Target, a phage integrase SAM-like domain-containing protein from Flavobacteriaceae: MASIQTVLMNKPNRRMFYPIAIRITKDRKSSYIFTGQYIDKLQWNDAKGQVRKSHPDALSINQLIYKKLSDVEPG

Starting antibody Fv: VH: EVQLVQSGRGLVRPGGSLRLSCAASGFTFDDYAMSWVRQGPGMGLEWVSTINPDDGDAYYVDSVKGRFTISRDNSKDTLFLHMTSLRAEDTAVYYCAKIEVLSDHSILFDSWGQGTLVTVSS VL: DIVMTQSPSTLSASVGDRVTITCRASQSISDYLAWYQQKPGKAPKLLMYKASTLQTGVPSRFSGSGSGTEFTLTISSLQTDDFATYYCQKSVGDPLTFGPGTKVEIK

The site is mostly loops, covering target residues Arg14 to Phe17, Tyr38 to Asp40, Asn45 and Arg52 to Asp57, plus helical Leu42 and Gln43. Binder residues are marked HC (heavy chain) or LC (light chain) and numbered sequentially along each; unmarked residues belong to the target.

All structures and binding outcomes here are computed, and none has been tested experimentally. Each variant is made from and compared with the current lead, initially the starting Fv. Its substitutions carry forward only if it becomes the lead.

Q: How does HC P53T + HC Y59L alter the interaction with the target?

A: The predicted interaction is greatly diminished. In the lead, HC Pro53 rests against Lys53 and Ser54, and HC Tyr59 against Leu42. The variant has no reliable pose, but losing proline's rigidity or tyrosine's broad ring could loosen CDR-H2.

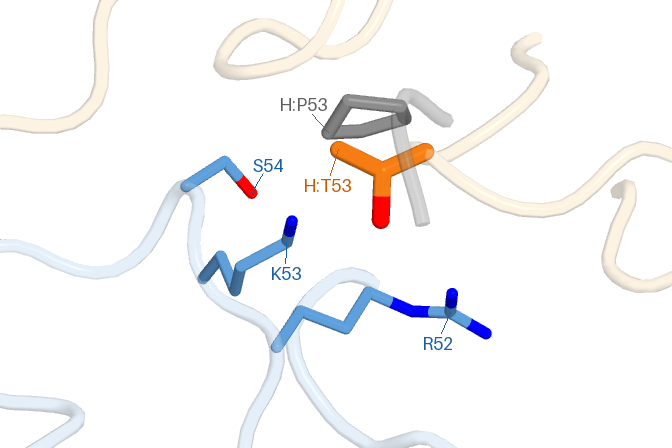
HC P53T near Arg52, Lys53 and Ser54, with the old side chain gray, the new one orange and target residues blue. These views use one predicted model apiece and draw its polar contacts as dashes; the text counts only contacts that most of the models share.

Q: Is HC Y32F + HC Y59W harmful or helpful?

A: Harmful, the prediction suggests. HC Tyr32 has no consistent target contact, while tryptophan puts a larger ring where HC Tyr59 meets Leu42. Crowding is plausible, though the variant's placement is too uncertain to show it.

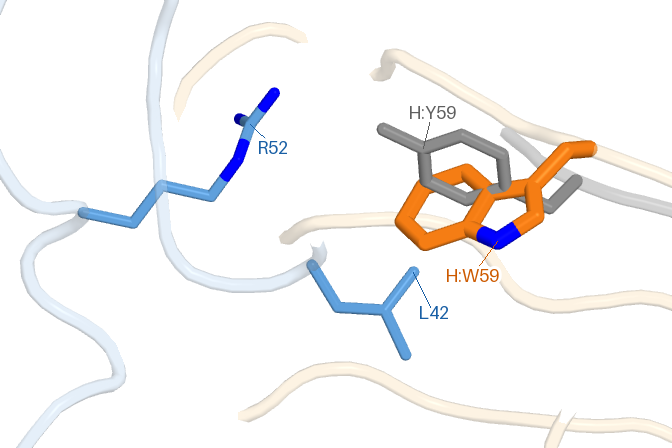
HC Y59W beside Leu42 and Arg52.

Q: Is the HC D104T + LC G93A variant predicted to bind more strongly?

A: No, it is predicted to bind far more weakly. HC Asp104 only grazes Phe17, but the LC Gly93 backbone hydrogen-bonds to Asp40. No dependable pose emerges; even a methyl group might disturb a backbone shape that glycine permits.

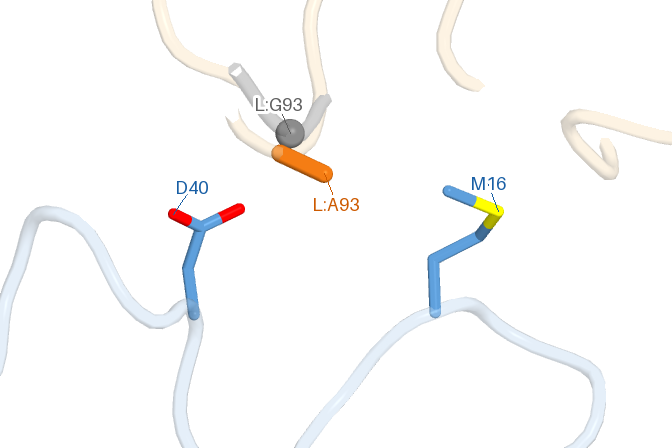
LC G93A with Met16 and Asp40.

Q: How is binding affected by HC Y32F + HC D54S?

A: Negatively, as modelled. HC Asp54 forms a salt bridge with Arg52, hydrogen-bonds to Asn45 and lies against Lys53. The variant's contacts are unresolved, but neutral serine cannot keep that charge pairing. The peripheral HC Y32F may also contribute.

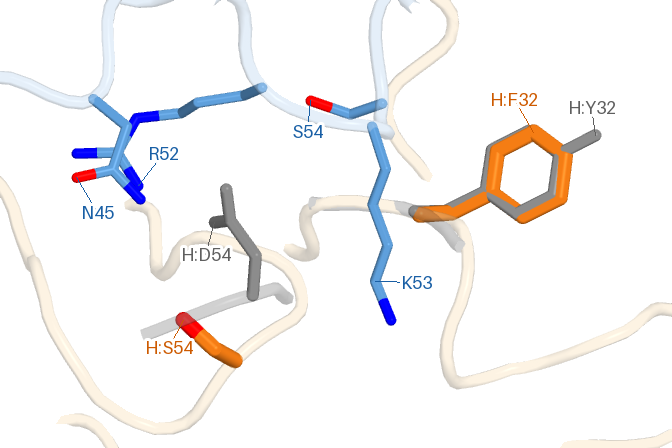
HC D54S + HC Y32F, laid onto the lead's pose, with Asn45, Arg52, Lys53 and Ser54.

Q: Does LC V92T + LC D94W affect how the Fv binds?

A: It seems to: predicted binding weakens. LC Val92 touches Met16 and Phe17, and LC Asp94 touches Leu42. Threonine brings a hydroxyl to a greasy patch and tryptophan may be too bulky, though without a trustworthy pose both remain guesses.

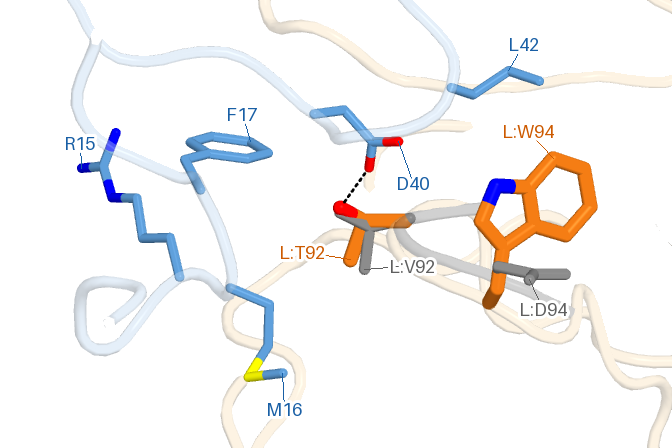
LC V92T + LC D94W among Arg15, Met16, Phe17, Asp40 and Leu42.

Q: What does HC N52Q + HC H105N do to the interaction?

A: The computed interaction is enhanced, and this variant becomes the lead. HC Gln52 keeps asparagine's contact with Arg52 and, one methylene longer, reaches the Leu42 backbone with a hydrogen bond. HC Asn105 retains histidine's Phe17 contact and hydrogen bond to His55, but no longer packs against that ring. The added bond may explain the gain, although neither substitution is tried alone.

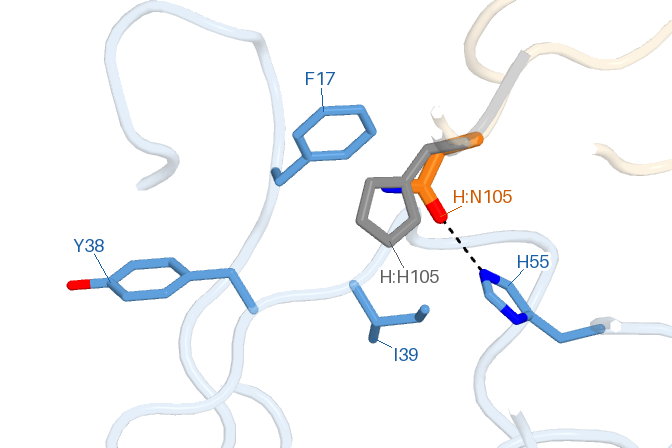
HC H105N with Phe17, Tyr38, Ile39 and His55.

Q: Does HC P53Y + HC Y59W help or harm?

A: It is predicted to do considerable harm. Larger aromatics replace both HC Pro53, beside Lys53 and Ser54, and HC Tyr59, beside Leu42. The variant cannot be placed reliably. Since smaller replacements also fare poorly for this pair, shape may matter more than bulk.

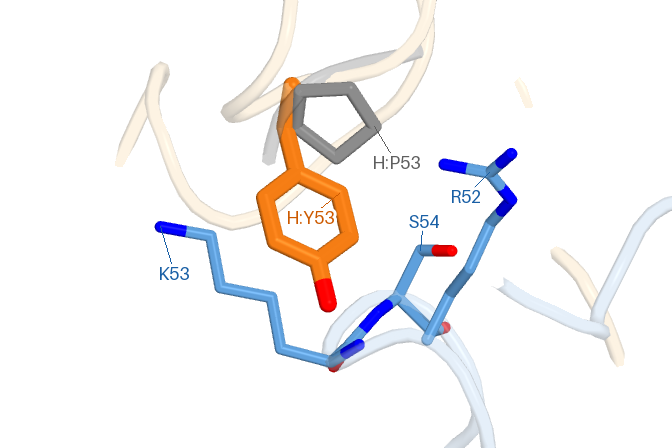
HC P53Y, laid onto the lead's pose, near Arg52, Lys53 and Ser54.

Q: Is HC D55Y + LC G93L expected to bind more strongly?

A: No, much weaker binding is expected, and the pose is uncertain. Tyrosine cannot reproduce the HC Asp55 salt bridge to Arg52. Leucine adds a branched side chain where the LC Gly93 backbone bonds to Asp40, possibly straining or crowding the loop, as alanine might.

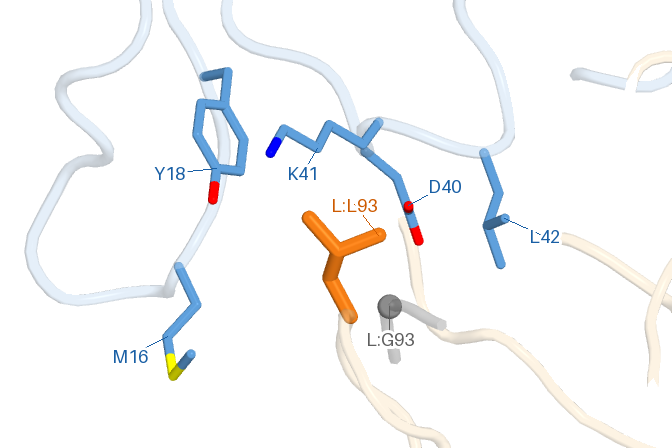
LC G93L with Met16, Tyr18, Asp40, Lys41 and Leu42.

Q: What happens to binding with HC Y59W + HC D104P?

A: Predicted binding falls sharply, leaving no credible pose. Tryptophan again replaces the tyrosine against Leu42. HC Asp104 hardly meets Phe17, but proline could distort CDR-H3 between HC Ser103 and HC Asn105, which both hydrogen-bond to the target.

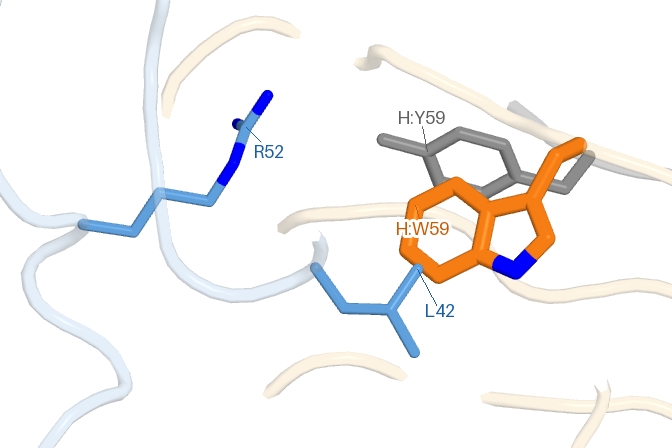
HC Y59W next to Leu42 and Arg52.

Q: Does HC Y32N + HC S103D make a difference to binding?

A: Apparently so: modelled binding weakens. HC Tyr32 just brushes Ser54, whereas HC Ser103 hydrogen-bonds to the target's Asp57. An aspartate there would face another negative charge, so repulsion is a reasonable inference, though the new contacts are undetermined.

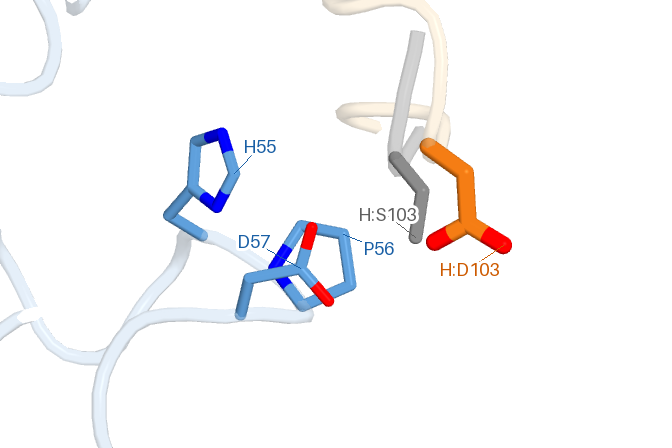
HC S103D with the target's His55, Pro56 and Asp57.

Q: How does HC D55S + LC S28A change the interaction?

A: The predicted interaction is diminished. At HC 55, the salt bridge to Arg52 becomes a serine hydrogen bond. HC Asp57 gains packing against that arginine and HC Tyr59 a hydrogen bond to it, but these apparently do not replace the lost charge. LC 28 only skims Met16 with either side chain.

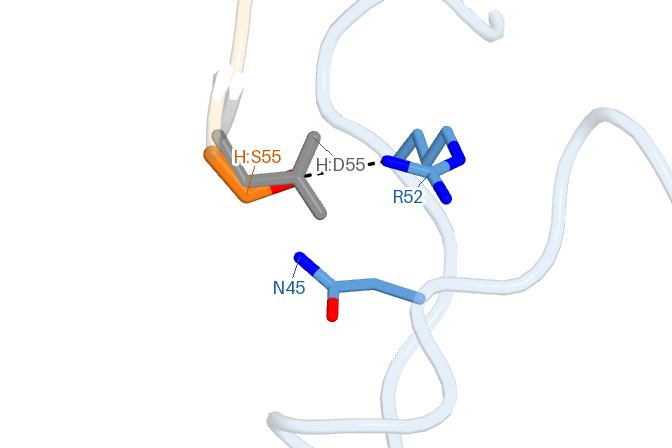
HC D55S beside Asn45 and Arg52.

Q: Is LC V92Y + LC D94L harmful or helpful?

A: Helpful, by prediction, and it becomes the lead. LC Tyr92 offers Met16 and Phe17 an aromatic face in place of valine, while LC Leu94 replaces a carboxylate against Leu42. The partners are unchanged, but the chemistry probably suits these nonpolar residues better.

Elsewhere, HC Asn105 gains a hydrogen bond to the Tyr38 backbone, and LC Lys50 is no longer close to the like-charged Arg15. HC Pro53 loses contact with Ser54, and HC Asp54 with Lys53.

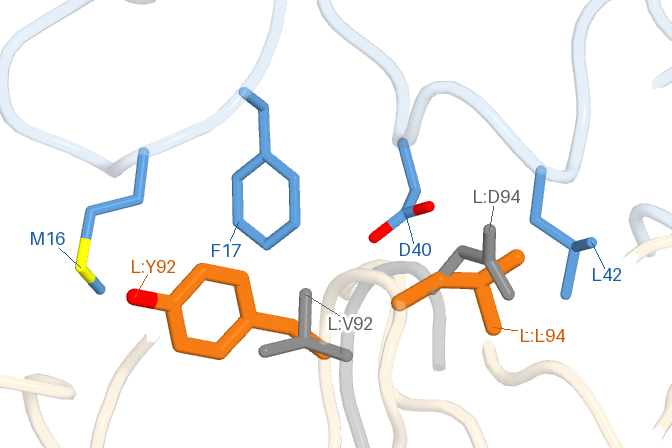
LC V92Y + LC D94L with Met16, Phe17, Asp40 and Leu42.

Q: Is the HC D30V + HC D54Q variant predicted to bind more strongly?

A: No, it is predicted to bind much more weakly, and in a different pose. The backbone hydrogen bond from HC 30 to Lys53 disappears, and valine finds no stable partner. HC Gln54 lies against Tyr66, giving up aspartate's bonds to Arg52 and Asn45. As with serine, the missing charge may remove an anchor.

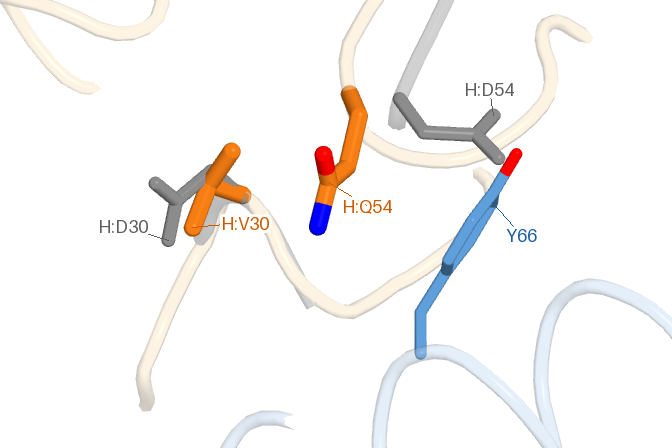
HC D54Q + HC D30V with Tyr66, the previous binder laid onto the new pose.

Q: How is binding affected by HC I107K + LC S30T?

A: Negatively, in the prediction. HC Ile107 sits against Asp40 and Leu42; lysine forms a salt bridge with Asp40 and touches Leu42 and Gln43. LC 30 trades its Met16 contact for a faint one with Arg14.

HC Asn105 now touches Asp40 but loses its Tyr38 bond, LC Gly93 loses its Asp40 bond, and LC Tyr92 leaves Phe17. The new salt bridge seems not to repay these losses.

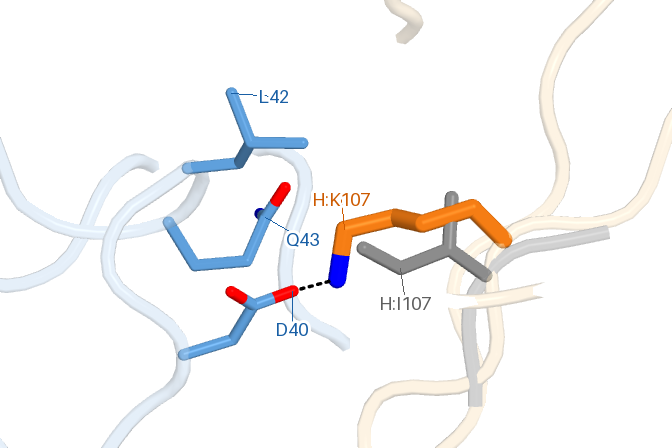
HC I107K with Asp40, Leu42 and Gln43.

Q: Does HC Q52H + LC L94T affect binding?

A: It seems to: computed binding weakens. HC His52 keeps the Leu42 backbone bond and the Arg52 contact, and adds packing against Leu42. LC Thr94 still touches Leu42. HC Pro53 and HC Asp54 gain contact with Lys53, and the proline with Ser54, while the bond from HC Asp54 to Asn45 is lost. These contacts do not clearly explain the decline, though threonine offers less nonpolar surface than leucine.

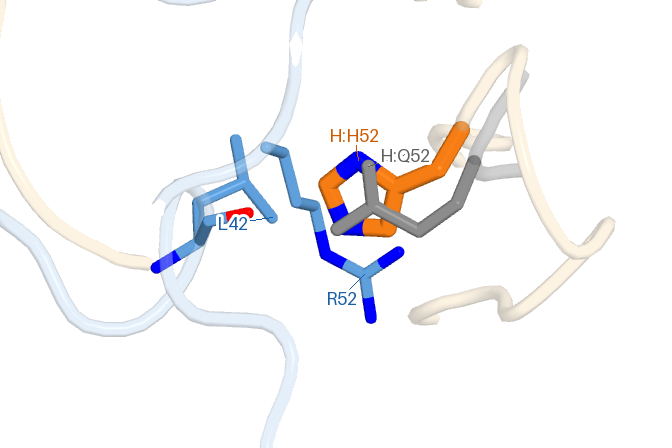
HC Q52H beside Leu42 and Arg52.

Q: How does HC S103H + LC Y32N alter the interaction?

A: The predicted interaction is enhanced, making this variant the lead. HC His103 keeps serine's hydrogen bond to the target's Asp57 and adds packing against it and Pro56. LC Asn32 gives up tyrosine's Met16 contact but stays against Phe17 and hydrogen-bonds to both the backbone and side chain of Arg15.

LC Ser30 also meets Arg15, and HC Pro53 and HC Asp54 gain contact with Lys53, although the Asn45 bond is lost. Either substitution could account for the improvement.

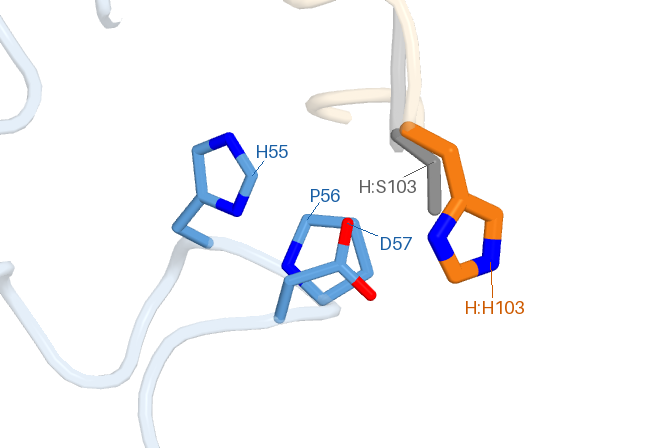
HC S103H with the target's His55, Pro56 and Asp57.

This last lead is the best design overall, with a confidently modelled interface and far better predicted binding than the start. It carries HC N52Q + HC S103H + HC H105N + LC Y32N + LC V92Y + LC D94L.

Final Fv: VH: EVQLVQSGRGLVRPGGSLRLSCAASGFTFDDYAMSWVRQGPGMGLEWVSTIQPDDGDAYYVDSVKGRFTISRDNSKDTLFLHMTSLRAEDTAVYYCAKIEVLHDNSILFDSWGQGTLVTVSS VL: DIVMTQSPSTLSASVGDRVTITCRASQSISDNLAWYQQKPGKAPKLLMYKASTLQTGVPSRFSGSGSGTEFTLTISSLQTDDFATYYCQKSYGLPLTFGPGTKVEIK

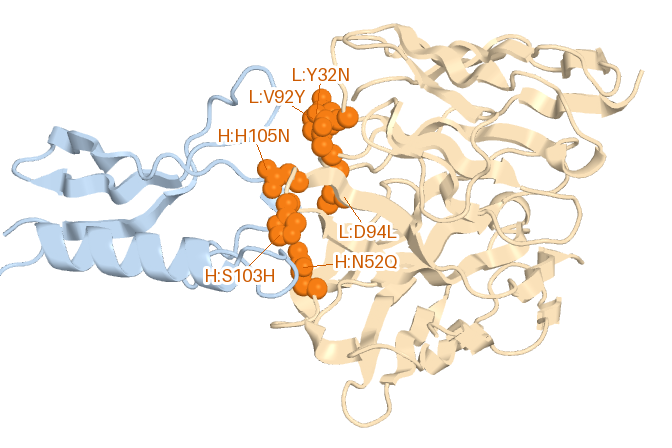
The final complex, with the target pale blue, the binder pale orange and side chains that differ from the start as orange spheres.

Since every variant changes two residues, the preferences at single positions are inferences. Around Arg52, the predictions favor negative charge from HC Asp54, HC Asp55 and HC Asp57, with HC Pro53 and the HC Asp30 backbone engaging Lys53. Around Leu42, they favor nonpolar surface from HC Tyr59, HC Ile107 and LC Leu94, plus HC Gln52 reaching its backbone. LC Tyr92 covers Met16 and Phe17, and LC Gly93 supplies a backbone bond to Asp40.

The target's His55 to Asp57 stretch appears to suit HC Val101 for packing and HC His103 and HC Asn105 for hydrogen bonds. Arg15 pairs with polar LC Asn32 and acidic LC Asp31, although LC Lys50 leaves a like charge nearby in the final model.

The predictions argue against neutralizing HC 54 or HC 55, replacing HC Pro53 or LC Gly93, placing tryptophan at HC 59 or LC 94, facing the target's Asp57 with an acid, or seeking a salt bridge at HC 107 at the expense of neighboring contacts.